# Side-chain chemistry at a nanobody interface with Atg8

A binder for this site on autophagy-related protein 8 (Atg8) of *Dictyostelium discoideum* faced a mixed chemical problem: an exposed strand edge and hydrophobic side chains lay among charged groups that are costly to remove from water. None of the nanobodies described here was made or assayed, and all structures and binding effects were computed.

Target sequence: MVHVSSFKNDHPLDKRREVAERIRSKYLDRIPVIVEKAPRSDAPDIDKKKYLVPADITVGKFVYEIRKHMTKVSAEKAIYLFVNNTIPPTAALISQIYERYKDEDGFLYITYSGENTFG

Starting nanobody: QVQLVESGGGLVQPGGSLRLSCAASGFTFSSSWMTWVRQAPGKGPEWIAVIEAGGTTRRTDSTKGRFTISRDNAKNTLYLQMTSLKPEDTALYYCAKPLLGTFDEPKYYRGPGTQVTVSS

The predicted pose of the binder on its target:
Amino acid sequence: MVHVSSFKNDHPLDKRREVAERIRSKYLDRIPVIVEKAPRSDAPDIDKKKYLVPADITVGKFVYEIRKHMTKVSAEKAIYLFVNNTIPPTAALISQIYERYKDEDGFLYITYSGENTFG
Amino acid sequence: QVQLVESGGGLVQPGGSLRLSCAASGFTFSSSWMTWVRQAPGKGPEWIAVIEAGGTTRRTDSTKGRFTISRDNAKNTLYLQMTSLKPEDTALYYCAKPLLGTFDEPKYYRGPGTQVTVSS
Repeated sequence: MVHVSSFKNDHPLDKRREVAERIRSKYLDRIPVIVEKAPRSDAPDIDKKKYLVPADITVGKFVYEIRKHMTKVSAEKAIYLFVNNTIPPTAALISQIYERYKDEDGFLYITYSGENTFG
Repeated sequence: QVQLVESGGGLVQPGGSLRLSCAASGFTFSSSWMTWVRQAPGKGPEWIAVIEAGGTTRRTDSTKGRFTISRDNAKNTLYLQMTSLKPEDTALYYCAKPLLGTFDEPKYYRGPGTQVTVSS
């Protein structure tokens, strides 16, 4: 369950939309982001999957911060983020990624892997 | 080290106006989003207005358009112009710079705040 479950599978669309709208209304300066491990990836598990992300930080800064939520990941281990099956540029702002790739429910879904190919 | 220092609060009568200021240092102010937050006695914090690095603003509906956020990047200063003040606006007002947090633990730098009290 835990390693195959996704936020979308666990929550109906209407509920996801309601939560995202509430978050965006309450936290004017944040983007609601769901971070999940890619299927079949051997990357370390992440201790939290629901994030309030400042819209003015870069993808690179976000990767740096997300690594702190992973258990026992070495500094040498590469962690790649995927949005819509594509690795976003590290210099892009999270706000730019959100506007382009936000889900219909209002969340931004990001997948991480230890490999630079999605799957 | 990030520092935010608010000023401009005080006691005002209903219908009055105040302009709050927030002096910022320790980070690149001109590239940062900045936010005003207020906390009334016995209530949780309320994010009331945000201004983006480029100057675009958003604000909560609860103030009904009476508050305007602005910034002066040359002075590293954030402002909140408040008009038509009401007793329900009584709160500690502080500026904030958001940080990465989780759904249950929003994180931000904030100042000590400036008290606004609206009373006849």

Numbering is sequential along each chain rather than by an antibody scheme. In the starting model, the binder's third complementarity-determining region (CDR3) paired with the target strand at Lys50 and Leu52, while CDR1 and CDR2 met neighbouring loops. Each mutant was made from, and compared with, the best design so far, termed the incumbent.

## The binding loops and the strand edge

The mutant p.Trp33Tyr/p.Glu52Asn/p.Ala53Ser ranked worse than the starting design. In CDR1, Tyr33 preserved tryptophan's contacts with target Ala55 and Asp56, and neither CDR2 position engaged the target steadily before or after. The contacts did not explain the decline.

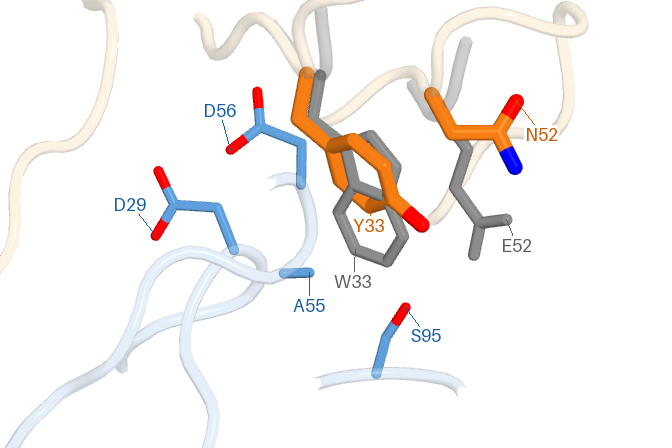
The mutations p.Trp33Tyr/p.Glu52Asn with target Asp29, Ala55, Asp56 and Ser95, showing old side chains in gray, new ones in orange and target residues in blue. In every panel, a dashed line is a polar contact in that particular model; the description keeps to bonds found in a majority of the models.

With p.Glu52Asp/p.Pro98Ala/p.Phe103Trp, predicted binding was essentially unchanged, and the incumbent stayed. In CDR3, Trp103 kept phenylalanine's contacts with target Ile23 and Lys50 and reached further, to residues including Phe7, Val19 and Ile34. Binder Ala98 lost contact with target Asp29, and binder Thr35 lost its hydrogen bond there, so gains and losses may have cancelled.

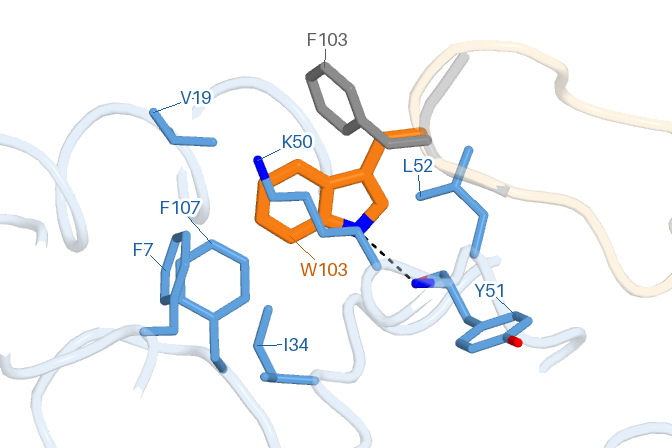
The mutation p.Phe103Trp among target Phe7, Val19, Ile34 and Lys50.

The combination p.Arg58Phe/p.Arg59Ile/p.Gly101Ile was predicted to impair binding severely. No reliable arrangement of the complex emerged. Binder Gly101 had shared a backbone hydrogen bond with target Leu52, where a branched side chain might not fit, but removing the bond from CDR2 Arg58 to the target Leu28 backbone could also have mattered.

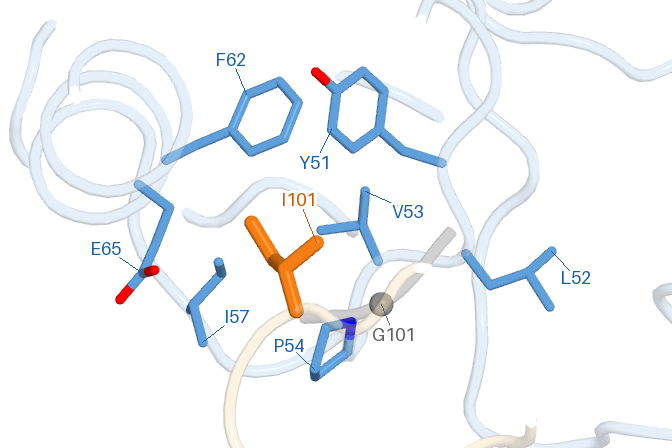
The mutation p.Gly101Ile with target Tyr51, Leu52 and Val53.

The mutant p.Ser32Lys/p.Arg58Val/p.Leu100Glu ranked about level and was not retained. The binder shifted: Glu100 exchanged leucine's largely hydrophobic contacts for a salt bridge to target Lys61, while binder Lys32 paired with target Asp56 and binder Val58 only grazed target Leu28. The new ion pairs may have offset the lost packing.

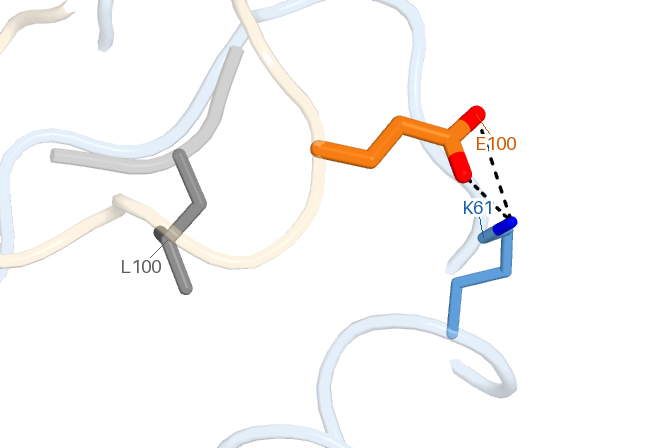
The mutation p.Leu100Glu with target Lys61, the old binder superimposed on the new pose.

## The surface around target Phe62 and the nearby loops

For p.Leu100Phe/p.Tyr108Phe, a slight enhancement of affinity was expected, and this mutant became the incumbent. Binder Phe100 covered target Tyr51, Val53, Pro54, Phe62 and Glu65, as leucine had, and extended to Ile66. Binder residue 108 still only brushed target Arg30, while binder Asp104 gained a salt bridge to target Lys48. Either added contact could have contributed.

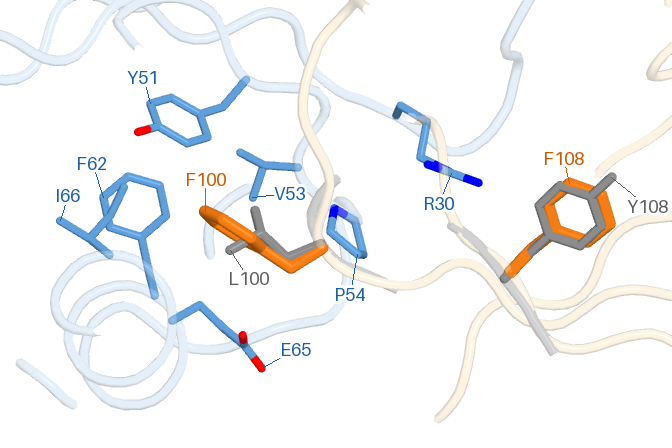
The mutations p.Leu100Phe/p.Tyr108Phe with target Arg30, Tyr51, Phe62 and Ile66.

Introducing p.Trp33Thr/p.Phe103Trp/p.Pro106Ser left the ranking about the same and the incumbent in place. The small Thr33 gave up most of tryptophan's contact with target Ala55, Asp56 and Ser95. In possible compensation, binder Trp103 reached target Phe7 and Val19, and the hydroxyl-bearing CDR3 Ser106 hydrogen-bonded to target Arg30.

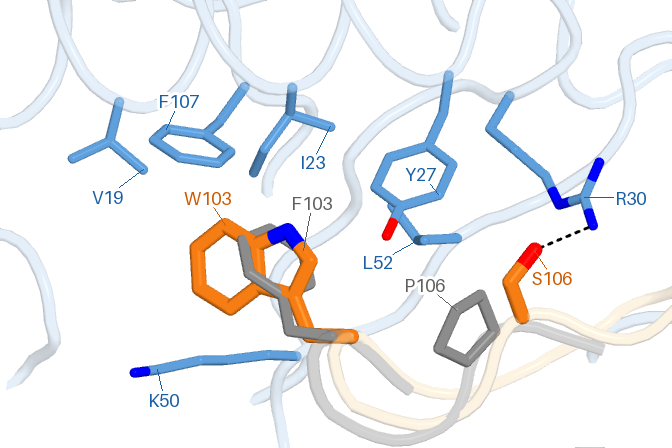
The mutations p.Phe103Trp/p.Pro106Ser with target Val19, Ile23, Tyr27 and Arg30.

The pair p.Val50Lys/p.Phe100Thr was expected to reduce affinity greatly. Binder Thr100 retained target Phe62 and Glu65 but lost Tyr51, Val53, Pro54 and Ile66. In CDR2, Lys50 kept valine's contacts and added a hydrogen bond to the target Leu28 backbone. Uncovered hydrophobic surface and the cost of partly burying a lysine were both plausible causes.

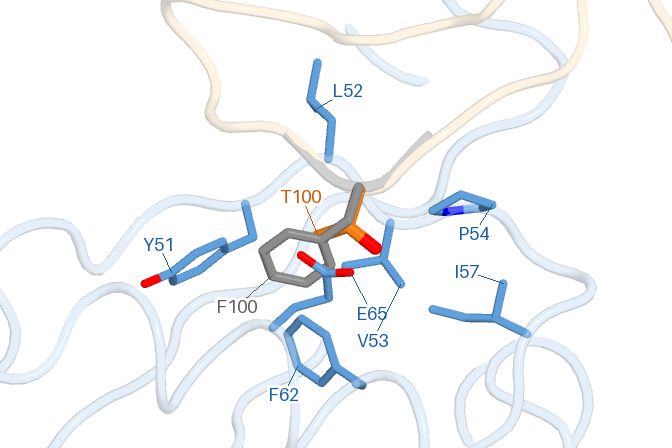
The mutation p.Phe100Thr with target Tyr51, Val53, Phe62 and Glu65.

The mutant p.Trp33Tyr/p.Thr35Asn/p.Phe100Tyr ranked far worse. Both CDR1 positions largely kept their partners, but binder Tyr100 hydrogen-bonded to target His69 and left Val53, Pro54, Phe62 and Ile66. The hydroxyl's need for a polar partner may have drawn the ring off this hydrophobic patch, although its effect was not isolated.

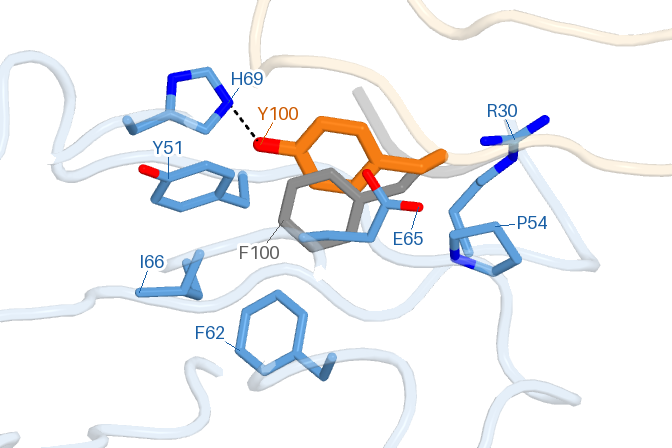
The mutation p.Phe100Tyr with target Tyr51, Phe62, Glu65 and His69.

## The rim at target Asp29 and Arg30

The combination p.Pro98Ala/p.Phe100Leu/p.Glu105Asn was predicted to improve binding and was carried forward. Binder Ala98 stayed against target Arg30 and Pro54 but released Asp29, against which binder Trp33 and Thr35 now settled. The restored Leu100 lost only target Ile66, and binder residue 105 had no steady partner in either form. Repacking may have helped, though Ala98 had earlier appeared in a neutral mutant.

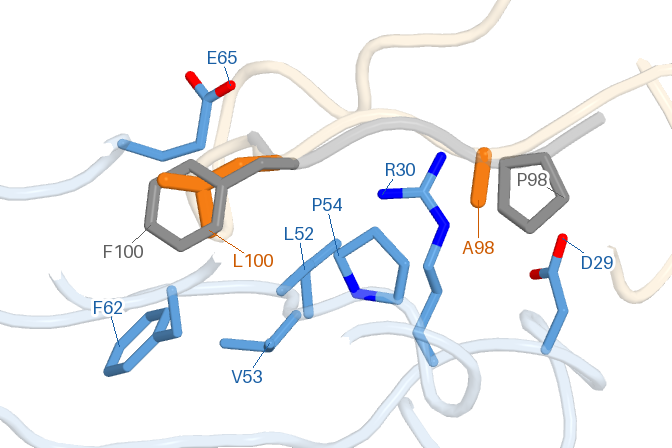
The mutations p.Pro98Ala/p.Phe100Leu with target Asp29, Arg30, Pro54 and Phe62.

With p.Met34Leu/p.Glu52Asn/p.Phe108Glu, the design ranked slightly better and became the incumbent. At the end of CDR3, Glu108 formed a salt bridge with target Arg30, which phenylalanine had scarcely reached, although binder Leu99 lost its backbone hydrogen bond to that arginine. Charge pairing was the likeliest benefit, since binder residues 34 and 52 made no steady contact, but indirect effects remained possible.

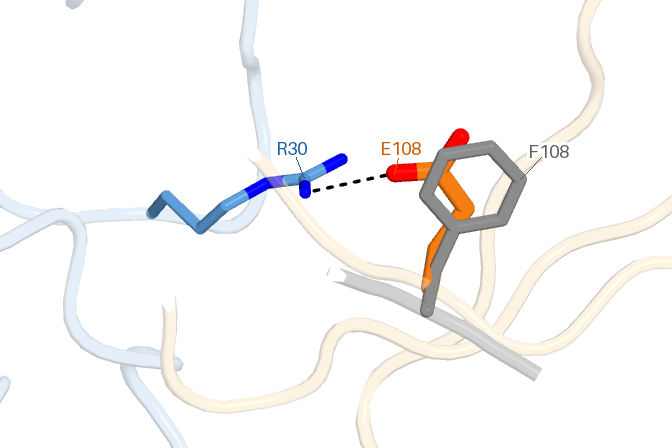
The mutation p.Phe108Glu beside target Arg30.

The mutant p.Ser32His/p.Ala98Pro/p.Leu99Gly was predicted to impair binding sharply. Binder Pro98 regained target Asp29, while binder residues 32 and 99 remained marginal contacts. Nearby, binder Lys97 lost its salt bridge to target Asp56, and binder Leu100 parted from target Tyr51. Placing a rigid proline beside a flexible glycine may have disturbed the shape of CDR3.

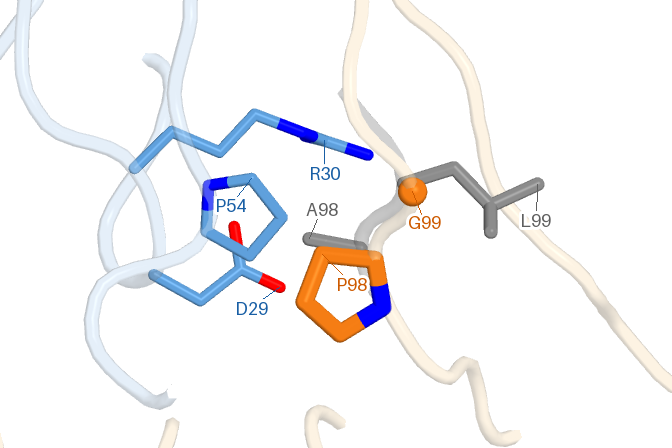
The mutations p.Ala98Pro/p.Leu99Gly with target Asp29, Arg30 and Pro54.

## The hydrophobic surfaces flanking the target strand

For p.Trp33Tyr/p.Val50Met/p.Leu100Val, expected affinity hardly moved, and the incumbent was kept. The shorter Val100 held target Pro54, Phe62 and Glu65 but lost Tyr51 and Val53, while binder Met50 reproduced valine's contacts. A hydrogen bond from binder Tyr33 to target Ser95 and a salt bridge from binder Asp104 to target Lys48 may have made up the difference.

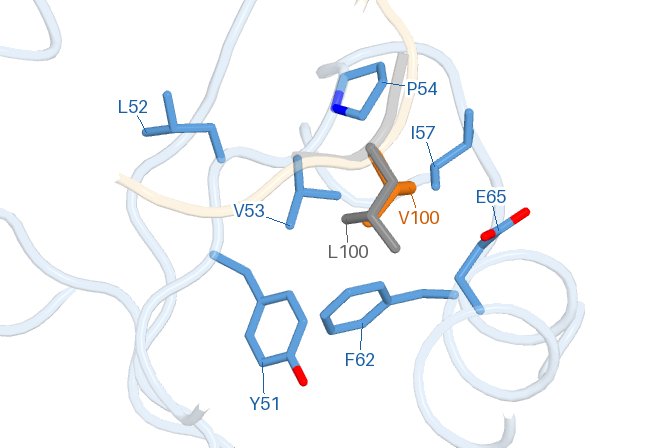
The mutation p.Leu100Val with target Tyr51, Val53, Pro54 and Phe62.

The pair p.Thr35Lys/p.Leu100Ser ranked far worse. Of leucine's target partners, the small, polar Ser100 kept only Glu65. Binder Lys35 formed a salt bridge with target Asp29 but also approached the positive Arg30, and framework Trp47 lost target Lys26 and Tyr27. Lost packing and repulsion probably outweighed the ion pair.

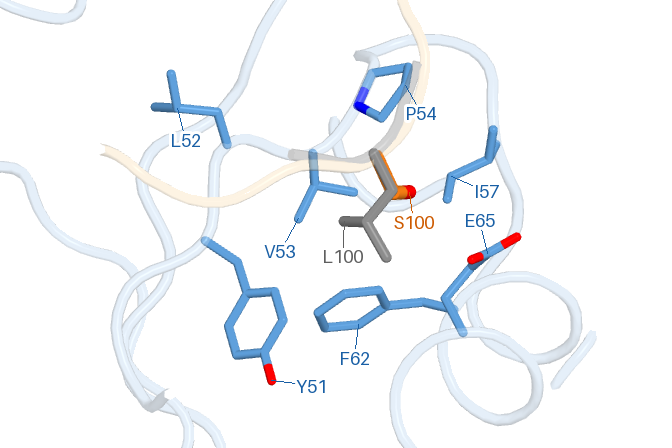
The mutation p.Leu100Ser with target Val53, Pro54, Phe62 and Glu65.

Introducing p.Trp33Tyr/p.Phe103Leu was expected to reduce affinity. Binder Leu103 maintained the backbone pairing with target Lys50 but no longer reached Ile23, Pro32 or Ile34, suggesting that it underfilled the pocket occupied by the aromatic ring. Binder Tyr33 lost contact with target Ser95 and may have shared responsibility.

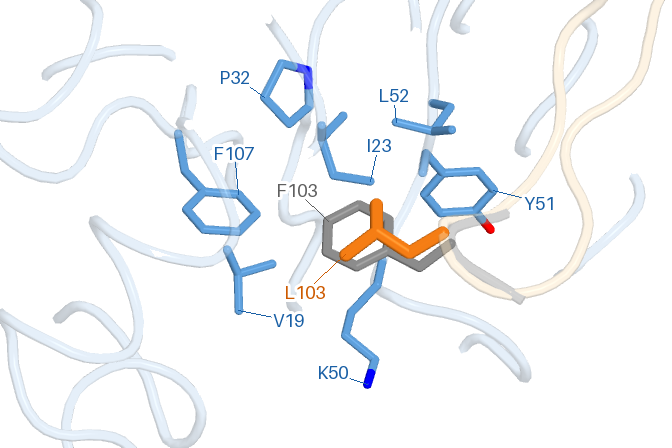
The mutation p.Phe103Leu with target Ile23, Pro32, Lys50 and Phe107.

The mutant p.Leu100Phe/p.Phe103Trp ranked alongside the incumbent and did not replace it. Binder Phe100 added target Ile66, while binder Trp103 gained target Phe7, Val19 and a hydrogen bond to the Tyr51 backbone but lost Pro32. The smaller residues apparently filled these sites adequately already.

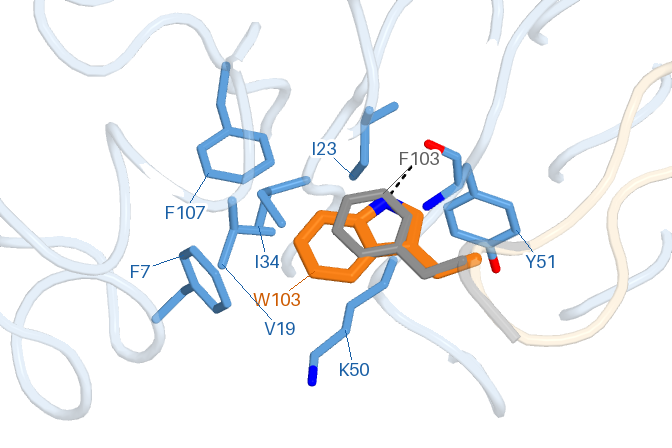
The mutation p.Phe103Trp with target Phe7, Val19, Ile23 and Tyr51.

The combination p.Trp33Tyr/p.Ala98Pro/p.Leu100Phe was predicted to impair binding. Binder Tyr33 hydrogen-bonded to target Ser95, binder Pro98 returned to target Asp29, and binder Phe100 traded target Pro54 for Ile66. These modest exchanges offered no clear explanation.

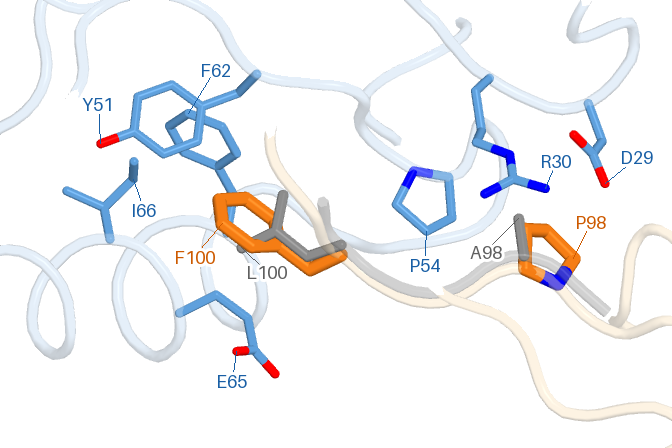
The mutations p.Ala98Pro/p.Leu100Phe with target Asp29, Pro54, Phe62 and Ile66.

## The interface as a whole

The best design overall carried p.Met34Leu/p.Glu52Asn/p.Pro98Ala/p.Glu105Asn/p.Tyr108Glu relative to the starting nanobody. It ranked far better than the start, and its interface was predicted with confidence.

Final nanobody: QVQLVESGGGLVQPGGSLRLSCAASGFTFSSSWLTWVRQAPGKGPEWIAVINAGGTTRRTDSTKGRFTISRDNAKNTLYLQMTSLKPEDTALYYCAKALLGTFDNPKEYRGPGTQVTVSS

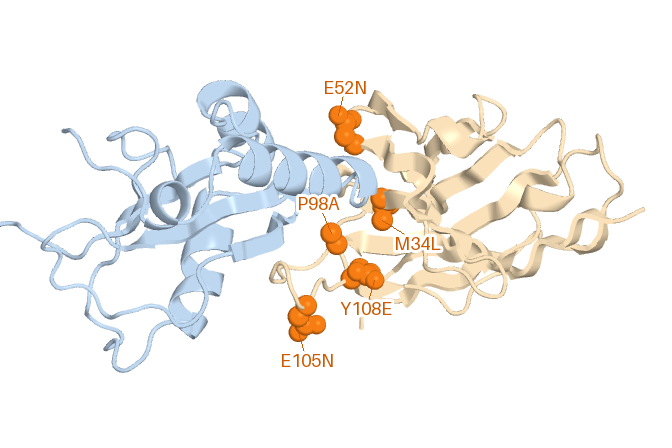
The final complex, with the target in pale blue, the binder in pale orange and side chains that differ from the start as orange spheres.

Because mutations always came in groups, the preferences at individual positions remained inferences. The predictions favored a CDR3 whose Gly101 and Phe103 backbones paired with target Leu52 and Lys50, with hydrophobic side chains on either side. Binder position 103 suited an aromatic ring, with no evident advantage for tryptophan over phenylalanine. Position 100 suited leucine or phenylalanine and tolerated valine.

Around this core, the favored binder placed Trp33 against target Ala55 and Asp56, Trp47 and a nonpolar residue 50 along the target stretch from Lys26 to Asp29, and a small Ala98 against target Arg30 and Pro54. Complementary charges completed the rim, binder Lys97 pairing with target Asp56 and binder Glu108 with target Arg30.

The predictions disfavored mutants with serine, threonine or tyrosine at binder position 100, where glutamate was tolerated only alongside a shifted pose and new salt bridges. They also disfavored those with lysine at binder position 35 or 50, glycine at 99, isoleucine at 101, leucine at 103 or a return to proline at 98, and no mutant carrying Tyr33 outranked its incumbent.